# Substitutions in a nanobody against a Chitinolyticbacter BspC domain-containing protein

The target was a BspC domain-containing protein from Chitinolyticbacter, possibly just one domain of it: MNRLLLPLLLAAPLLASAAEAPQAVSADVIRCYERLLERVPKRTPYSSILASESQLAAGQVERQRSAFSSRISQPVDARVIIRGTGWRERTEVPLWLKCGLNNGQIVTWEVEKRVSQNPS

The starting binder was a 118-residue nanobody: QVQLVQSGGGLVQAGGSLRLSCAASVRNFILFSMGWYRQAPGKQRELVADIFSSGSTNYADSGKGRFTISRDNAKNTVYLQMNRLKPEDTAVYYCHARFLVRPGERAWGQGTQVTVSS

Predicted complex (target, then binder):
């Protein structure tokens, strides 16, 4: 009489909530995005653009001398490429957000519809 | 949530200098444009200076040539150096942040009093 079953205390592992580390974003990517936030609504049919933090973190800086794009022959020593979107006539459009650099300075820029894996 | 904590300010004689500081509790400070606004009694809050992540700056005419905005991205901090202070610079000064990936999202510091006596 009196079965005292001691409950086995299973220690659950403490899941430490790791604080999410800041995503590293290139200064050139940020500089390009800030320029395009200002210029695109003034110079293009897109009323706004947007890139997420992960899209900015995945932004590419191609460091080689080339013509900026198939449409803009400006020579550049680096090219910034960002995946983003733009708004045009109530439609969200996938865009390549692009800046051309010479000596760390933005000398040209373009937005291009994303219709392939790579910008032109 | 962005939290902005200000320091500096106080009472100073005309012609004097003050430096305001604002520390941001954010994950990625480079994603924020920073600035300073001020509000004198009975007036609307007005821009004093902005500094973008690129390092570009913009100054209101009232402080141009006397005020310098700067940022230290390693410390998540923005500064306003105010030189040759005038009684008309007397106001509550507010740190301000804009989140670049959510345009329209803004944050404000608690405000600090700057009083310039003649």
């Amino acid at each position: 009489m009196n079965r005292l079953l001691l409950p086995l205390l299973l220690a659950a592992p403490l899941l430490a909530s790791a604080a999410e580390a800041p995503q590293a974003v290139s200064a050139d990517v940020i500089r390009c995005y800030e320029r395009l936030l200002e210029r695109v609504p003034k110079r293009t049919p897109y009323s706004s653009i947007l890139a997420s933090e992960s899209q900015l973190a995945a932004g590419q800086v191609e460091r080689q001398r080339s013509a900026f794009s198939s449409r803009i022959s400006q020579p550049v020593d680096a090219r910034v490429i960002i995946r983003g979107t733009g708004w045009r006539e109530r439609t969200e459009v996938p865009l390549w957000l692009k800046c051309g650099l010479n000596n760390g300075q933005i000398v040209t820029w373009e937005v291009e519809k994303r219709v392939s894996q790579n910008p032109s | 949530q962005v939290q902005l904590v200000q320091s500096g300010g106080g009472l100073v004689q005309a012609g004097g200098s003050l430096r305001l500081s604002c520390a941001a509790s954010v994950r990625n400070f480079i994603l924020f444009s920073m600035g300073w606004y001020r509000q004198a009694p009975g007036k609307q809050r007005e821009l004093v200076a902005d500094i973008f992540s690129s390092g570009s700056t913009n100054y209101a005419d009232s402080g141009k040539g006397r005020f310098t905005i700067s940022r230290d991205n390693a410390k998540n901090t923005v500064y306003l150096q105010m030189n040759r202070l005038k009684p008309e610079d007397t106001a509550v000064y507010y740190c301000h942040a804009r989140f670049l990936v959510r345009p329209g999202e803004r944050a404000w510091g608690q405000g600090t009093q700057v009083t310039v006596s003649s």

The target site comprised helical residues A27, I30, R31, Y33, E34, L37, E53 and L56, strand residue L50, and loop residues P22, A24, V25, A51 and S52. Numbering is sequential along each chain, with no antibody scheme. All structures and binding outcomes here were computed, not measured.

Each design was made from the best one so far, called the parent sequence.

## F52Y

Editing the binder by F52Y was predicted to make it bind less strongly. F52 in CDR2 had only grazed target E34, and with tyrosine the binder could not be placed reliably. So marginal a contact did not explain the cost of an added hydroxyl.

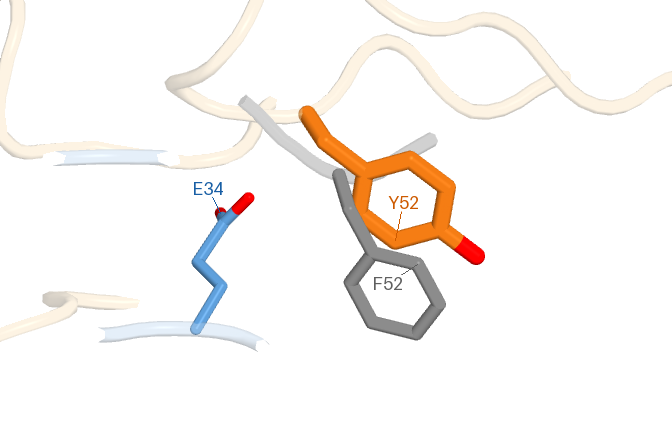
F52Y beside target E34, with the old side chain gray, the new one orange and target residues blue. The close-ups each come from a single predicted structure, whose polar contacts are dashed; the description keeps to bonds found in a majority of the models.

## L31H/S33N/V101D

Next to the parent sequence, L31H/S33N/V101D was predicted to bind far worse. In CDR1, L31 had rested against target E53 and S33 had brushed E34, while V101 in CDR3 skimmed the target around E53. No dependable binding mode emerged. An aspartate near that glutamate may have been repelled, though it was not tested alone.

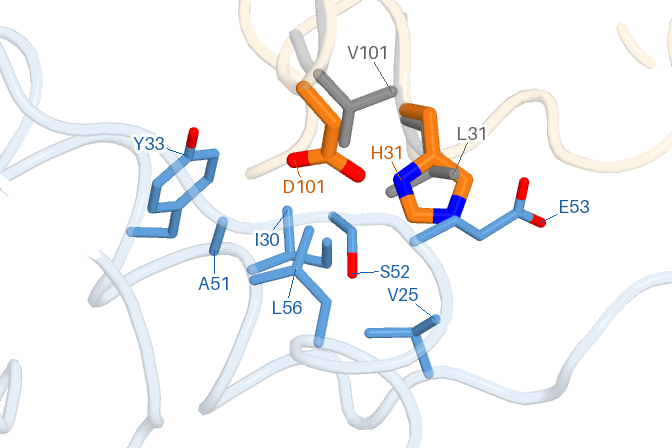
V101D and L31H laid onto the parent's pose, near target I30, S52, E53 and L56.

## V101T

For V101T, predicted affinity was higher, and this design became the parent sequence. Valine had lightly touched target L50, A51, S52, E53 and L56, whereas threonine settled against S52. A similarly sized side chain with a hydroxyl probably suited this partly polar patch. The gain came although binder S53 lost a hydrogen bond to target E34.

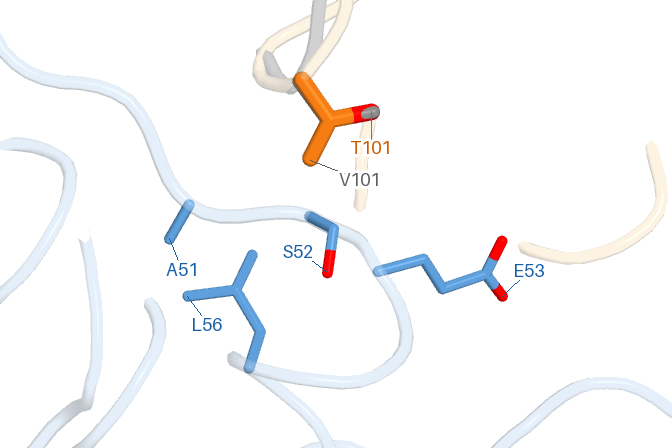
V101T with target A51, S52, E53 and L56.

## F52L

F52L amounted to a roughly neutral substitution for predicted binding and was not kept. Leucine packed against target E34 more than phenylalanine had, but binder R27 lost contact with target E20, perhaps offsetting that.

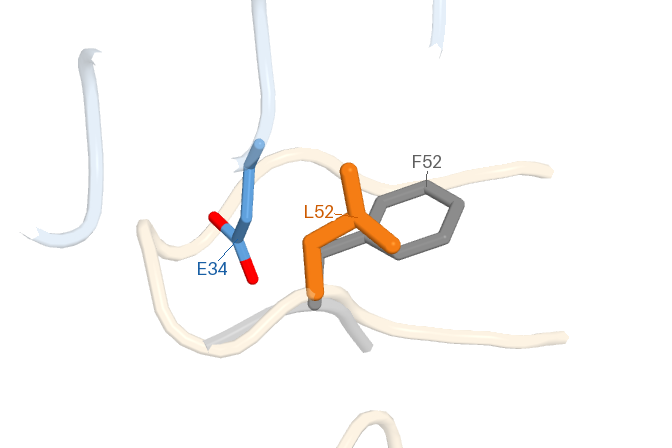
F52L beside target E34.

## S33V/S53Y/E105K

With S33V/S53Y/E105K, the binder was expected to bind more avidly, and all three were carried forward. Y53 in CDR2 kept the backbone hydrogen bond to target E34 and added packing against target A27 and I30. Covering that nonpolar helix surface with a ring was a plausible but unisolated cause; neither V33 nor K105 in CDR3 made lasting contact.

Elsewhere, binder F52 gained packing on target E34, binder R27 traded target E20 for P22, and binder N28 let go of target P22 and the Q23 backbone.

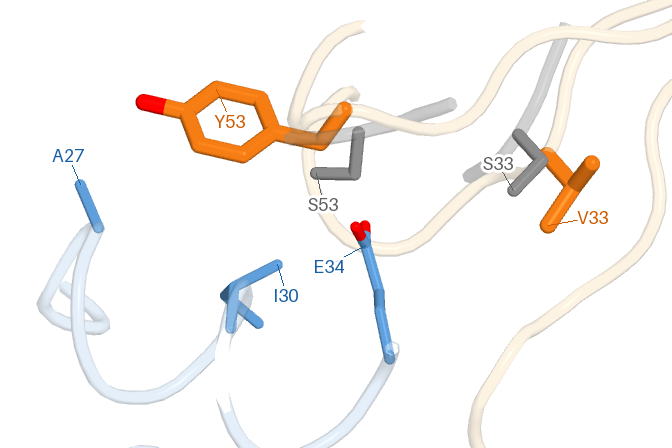
S53Y and S33V with target A27, I30 and E34.

## I30R/F52Y

Assessed for target binding, I30R/F52Y was computed to be stronger and became the parent sequence. R30 in CDR1 lay against target I30, as isoleucine had, and Y52 preserved the packing on target E34. Binder R27 lost target P22. These contacts did not explain the gain. F52Y alone had hurt earlier, so either arginine outweighed it or the changed surroundings accommodated it.

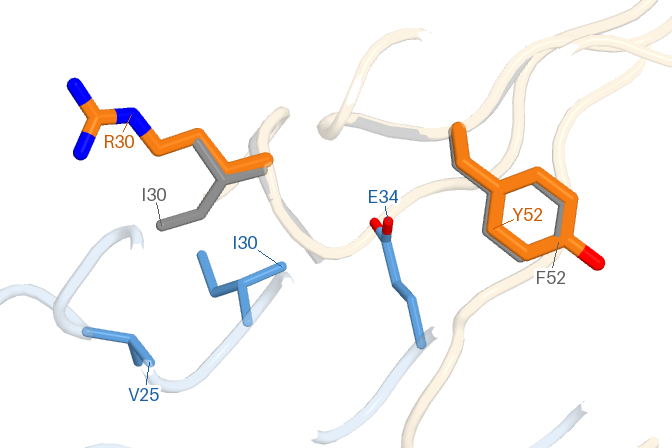
I30R and F52Y with target V25, I30 and E34.

## L31E/Y53L/S54T

Once edited by L31E/Y53L/S54T, the binder was predicted to bind much less strongly. Binder L31 had covered target I30 and E53, Y53 had covered A27 and I30, and S54 in CDR2 had leaned on R31 while hydrogen bonding to E34. The new complex was too uncertain to read, but a glutamate facing target E53 was a likely liability.

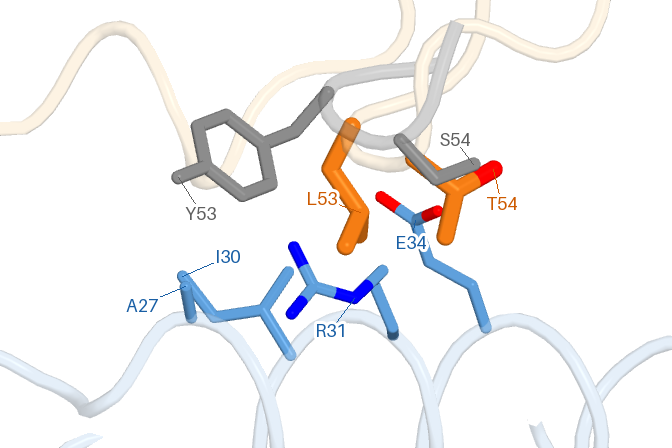
Y53L and S54T laid onto the parent's pose, with target A27, I30, R31 and E34.

## Y53F/S54V/L100M

Compared with the parent sequence, Y53F/S54V/L100M bound far worse in the prediction and had no reliable placement. Valine could not reproduce the side-chain hydrogen bond from S54 to target E34. Flexible methionine may also have fitted poorly where L100 in CDR3 had met target Y33, E34 and L37. Neither effect could be separated from losing the Y53 hydroxyl.

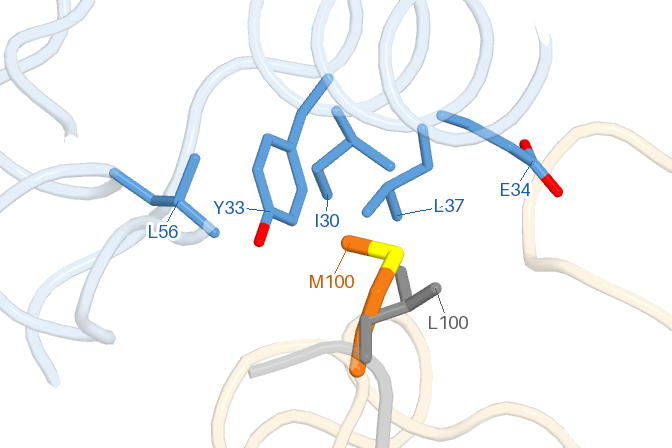
L100M with target I30, Y33, E34, L37 and L56.

## L31V/T101L

The modelled affinity of L31V/T101L was far lower. Binder L31 had contacted target I30 and E53, and T101 had contacted S52, but the variant's position was unresolved. Valine may have been too short for the first spot, or leucine too bulky and nonpolar for the second.

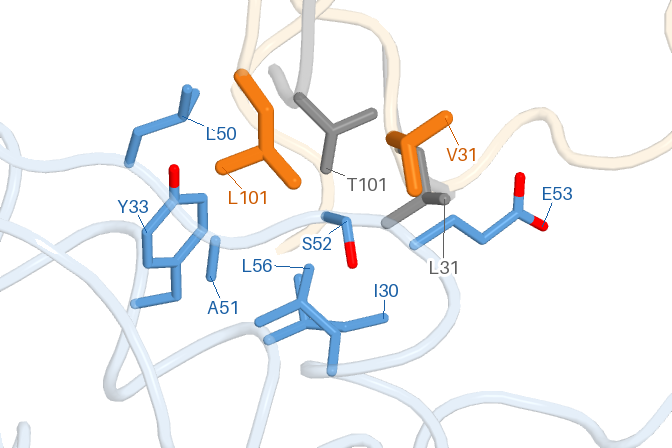
T101L and L31V laid onto the parent's pose, near target I30, S52, E53 and L56.

## F99D

F99D was an upgrade to predicted binding and joined the parent sequence. Neither residue at this CDR3 position touched the target consistently, so the contacts offered no explanation. An effect on loop shape was one possibility.

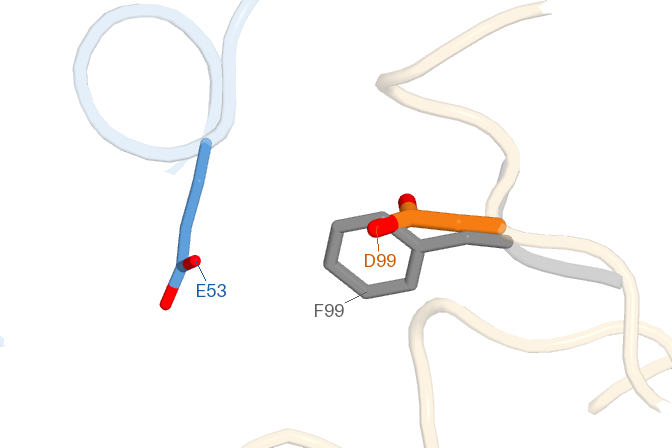
F99D with target E53.

## N28Y/L100M/T101Q

With N28Y/L100M/T101Q, the binder was expected to bind far less avidly. N28 in CDR1 had hydrogen bonded to target E53, L100 had packed against L37 with its backbone bonded to Y33, and T101 had sat against S52. No trustworthy complex remained. The larger tyrosine and glutamine may have crowded the area around target S52 and E53.

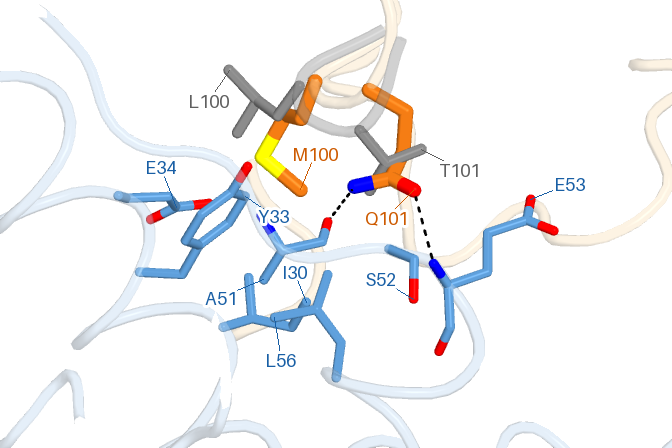
T101Q and L100M near target Y33, E34, S52 and E53.

## T101I

When T101I was assessed, its computed binding was far weaker than the parent's. Isoleucine lay against target E53 and L56 instead of S52. Binder L100 gained packing on target E34 but lost its backbone hydrogen bond to Y33, binder L31 lost target I30, and binder P103 lost target L50. The larger, nonpolar side chain apparently made its own contacts at its neighbors' expense.

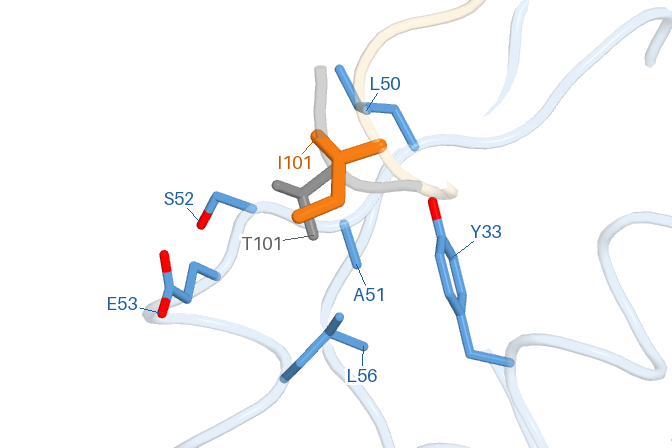
T101I near target Y33, L50, S52, E53 and L56.

## L100W

Introducing L100W was predicted to weaken binding greatly. Leucine had fitted against target L37 while its backbone bonded to target Y33; tryptophan left the binding mode uncertain. The indole was probably too large for this spot on the helix.

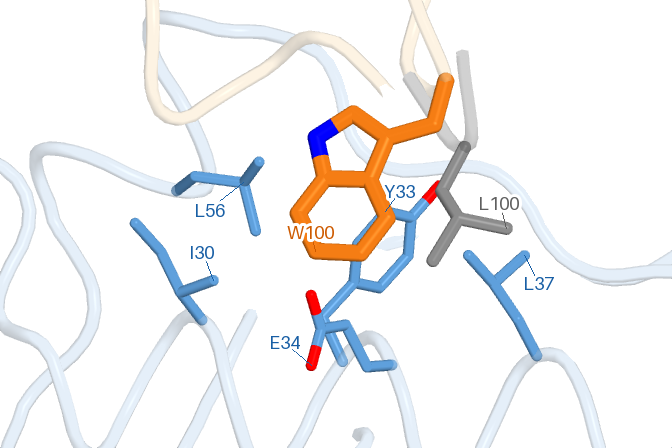
L100W with target I30, Y33, E34, L37 and L56.

## Y52R/S54T

Beside the parent sequence, Y52R/S54T was modelled as binding far worse. Yet R52 still packed against target E34, T54 kept a hydrogen bond to E34 and touched target R31, and binder L100 gained contact with E34. The contacts did not account for the loss, although repulsion between the new arginine and target R31 was conceivable.

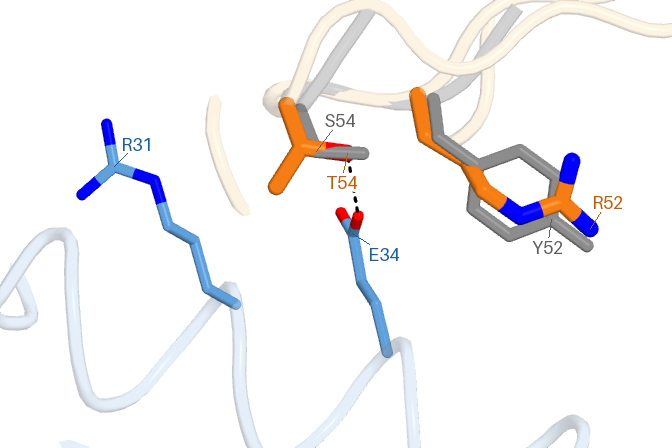
S54T and Y52R with target R31 and E34.

## V33L/M34L/R106E

For V33L/M34L/R106E, predicted affinity was higher, making it the parent sequence. Binder positions 33 and 34 in CDR1 and 106 in CDR3 had no persistent target contact before or after. Binder T101 did gain packing on target E53, suggesting an indirect adjustment of the loops that could not be assigned to any one substitution.

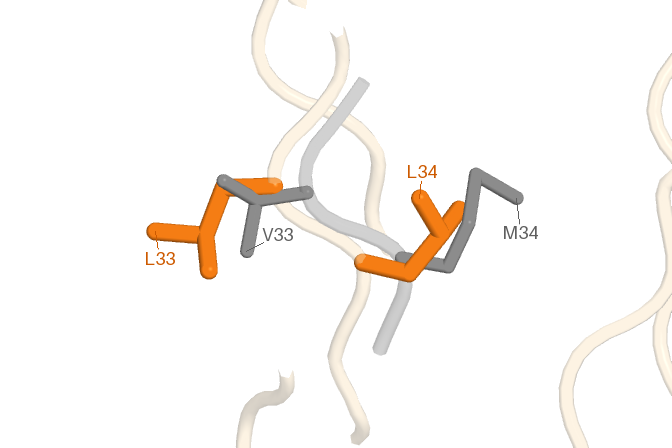
V33L and M34L, with no target residue close enough to draw.

## R30S/L31F/S54A

R30S/L31F/S54A was a large downgrade to predicted binding. Binder R30 had hydrogen bonded to the target V25 backbone and packed against target I30, whereas serine merely grazed I30. A54 retained contact with target R31 and the backbone bond to E34, but lacked the hydroxyl for the side-chain bond.

F31 spread across target V25, I30, E53 and L56, while binder N28 lost its hydrogen bond to E53 and binder Y53 lost A27. Broader packing apparently could not repay those losses.

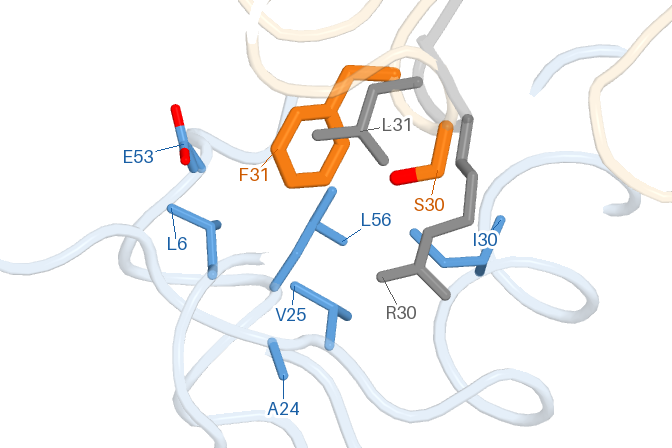
L31F and R30S near target A24, V25, I30, E53 and L56.

## Y52F/Y53S/T101V

With Y52F/Y53S/T101V, which restored three starting residues, the binder was expected to bind much less avidly. F52 still met target E34 and V101 still met S52, but position 101 lost target E53. Binder S53 kept only its backbone bond to E34, giving up target A27 and I30. The lost packing plausibly explained the drop, in line with the earlier gains.

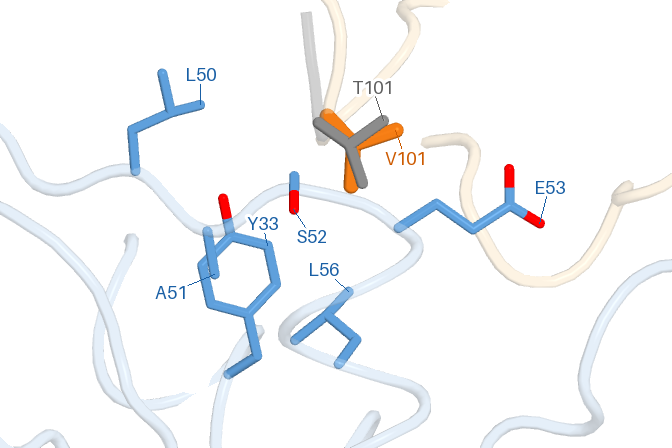
T101V near target A51, S52, E53 and L56.

## The resulting design

The best design overall came from the V33L/M34L/R106E step: QVQLVQSGGGLVQAGGSLRLSCAASVRNFRLFLLGWYRQAPGKQRELVADIYYSGSTNYADSGKGRFTISRDNAKNTVYLQMNRLKPEDTAVYYCHARDLTRPGKEAWGQGTQVTVSS

It carried I30R/S33L/M34L/F52Y/S53Y/F99D/V101T/E105K/R106E and was predicted to bind far better than the start, with a confidently modelled interface.

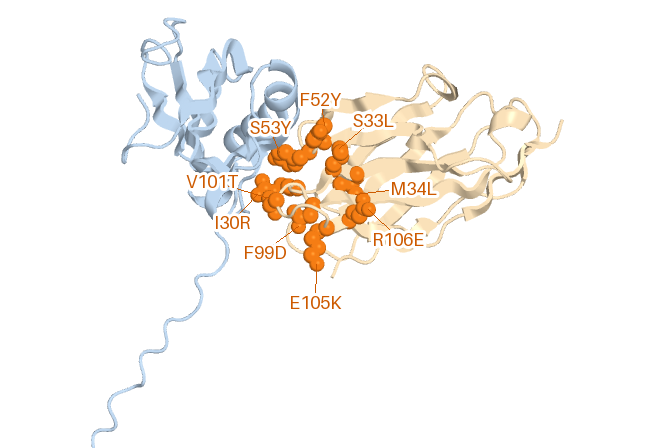
The whole final complex, with the target pale blue, the binder pale orange and side chains that differ from the start as orange spheres.

## What this target wants from a binder

The predictions favored polar partners for target E34 and E53, with nonpolar packing alongside. In CDR1, that meant a salt bridge from R27 and a hydrogen bond from N28 to target E53, a long donor at binder position 30 reaching the target V25 backbone, and leucine at 31 against target I30 and E53. In CDR2, it meant Y52 against target E34, an aromatic ring at 53 over target A27 and I30, and a small serine at 54 bonding to E34 through both backbone and side chain.

In CDR3, the predictions favored leucine at 100 by target Y33 and L37, small polar threonine at 101 against S52 and E53, and P103 on target L50. Aspartate at binder position 99 helped without steady contact.

The clearest things to avoid were tryptophan at binder position 100 and nonpolar replacements for T101, both supported by single substitutions. Every design replacing binder L31 or S54, including those putting an acid at 31 or 101 near target E53, also had far weaker predicted binding, though those substitutions always came with others.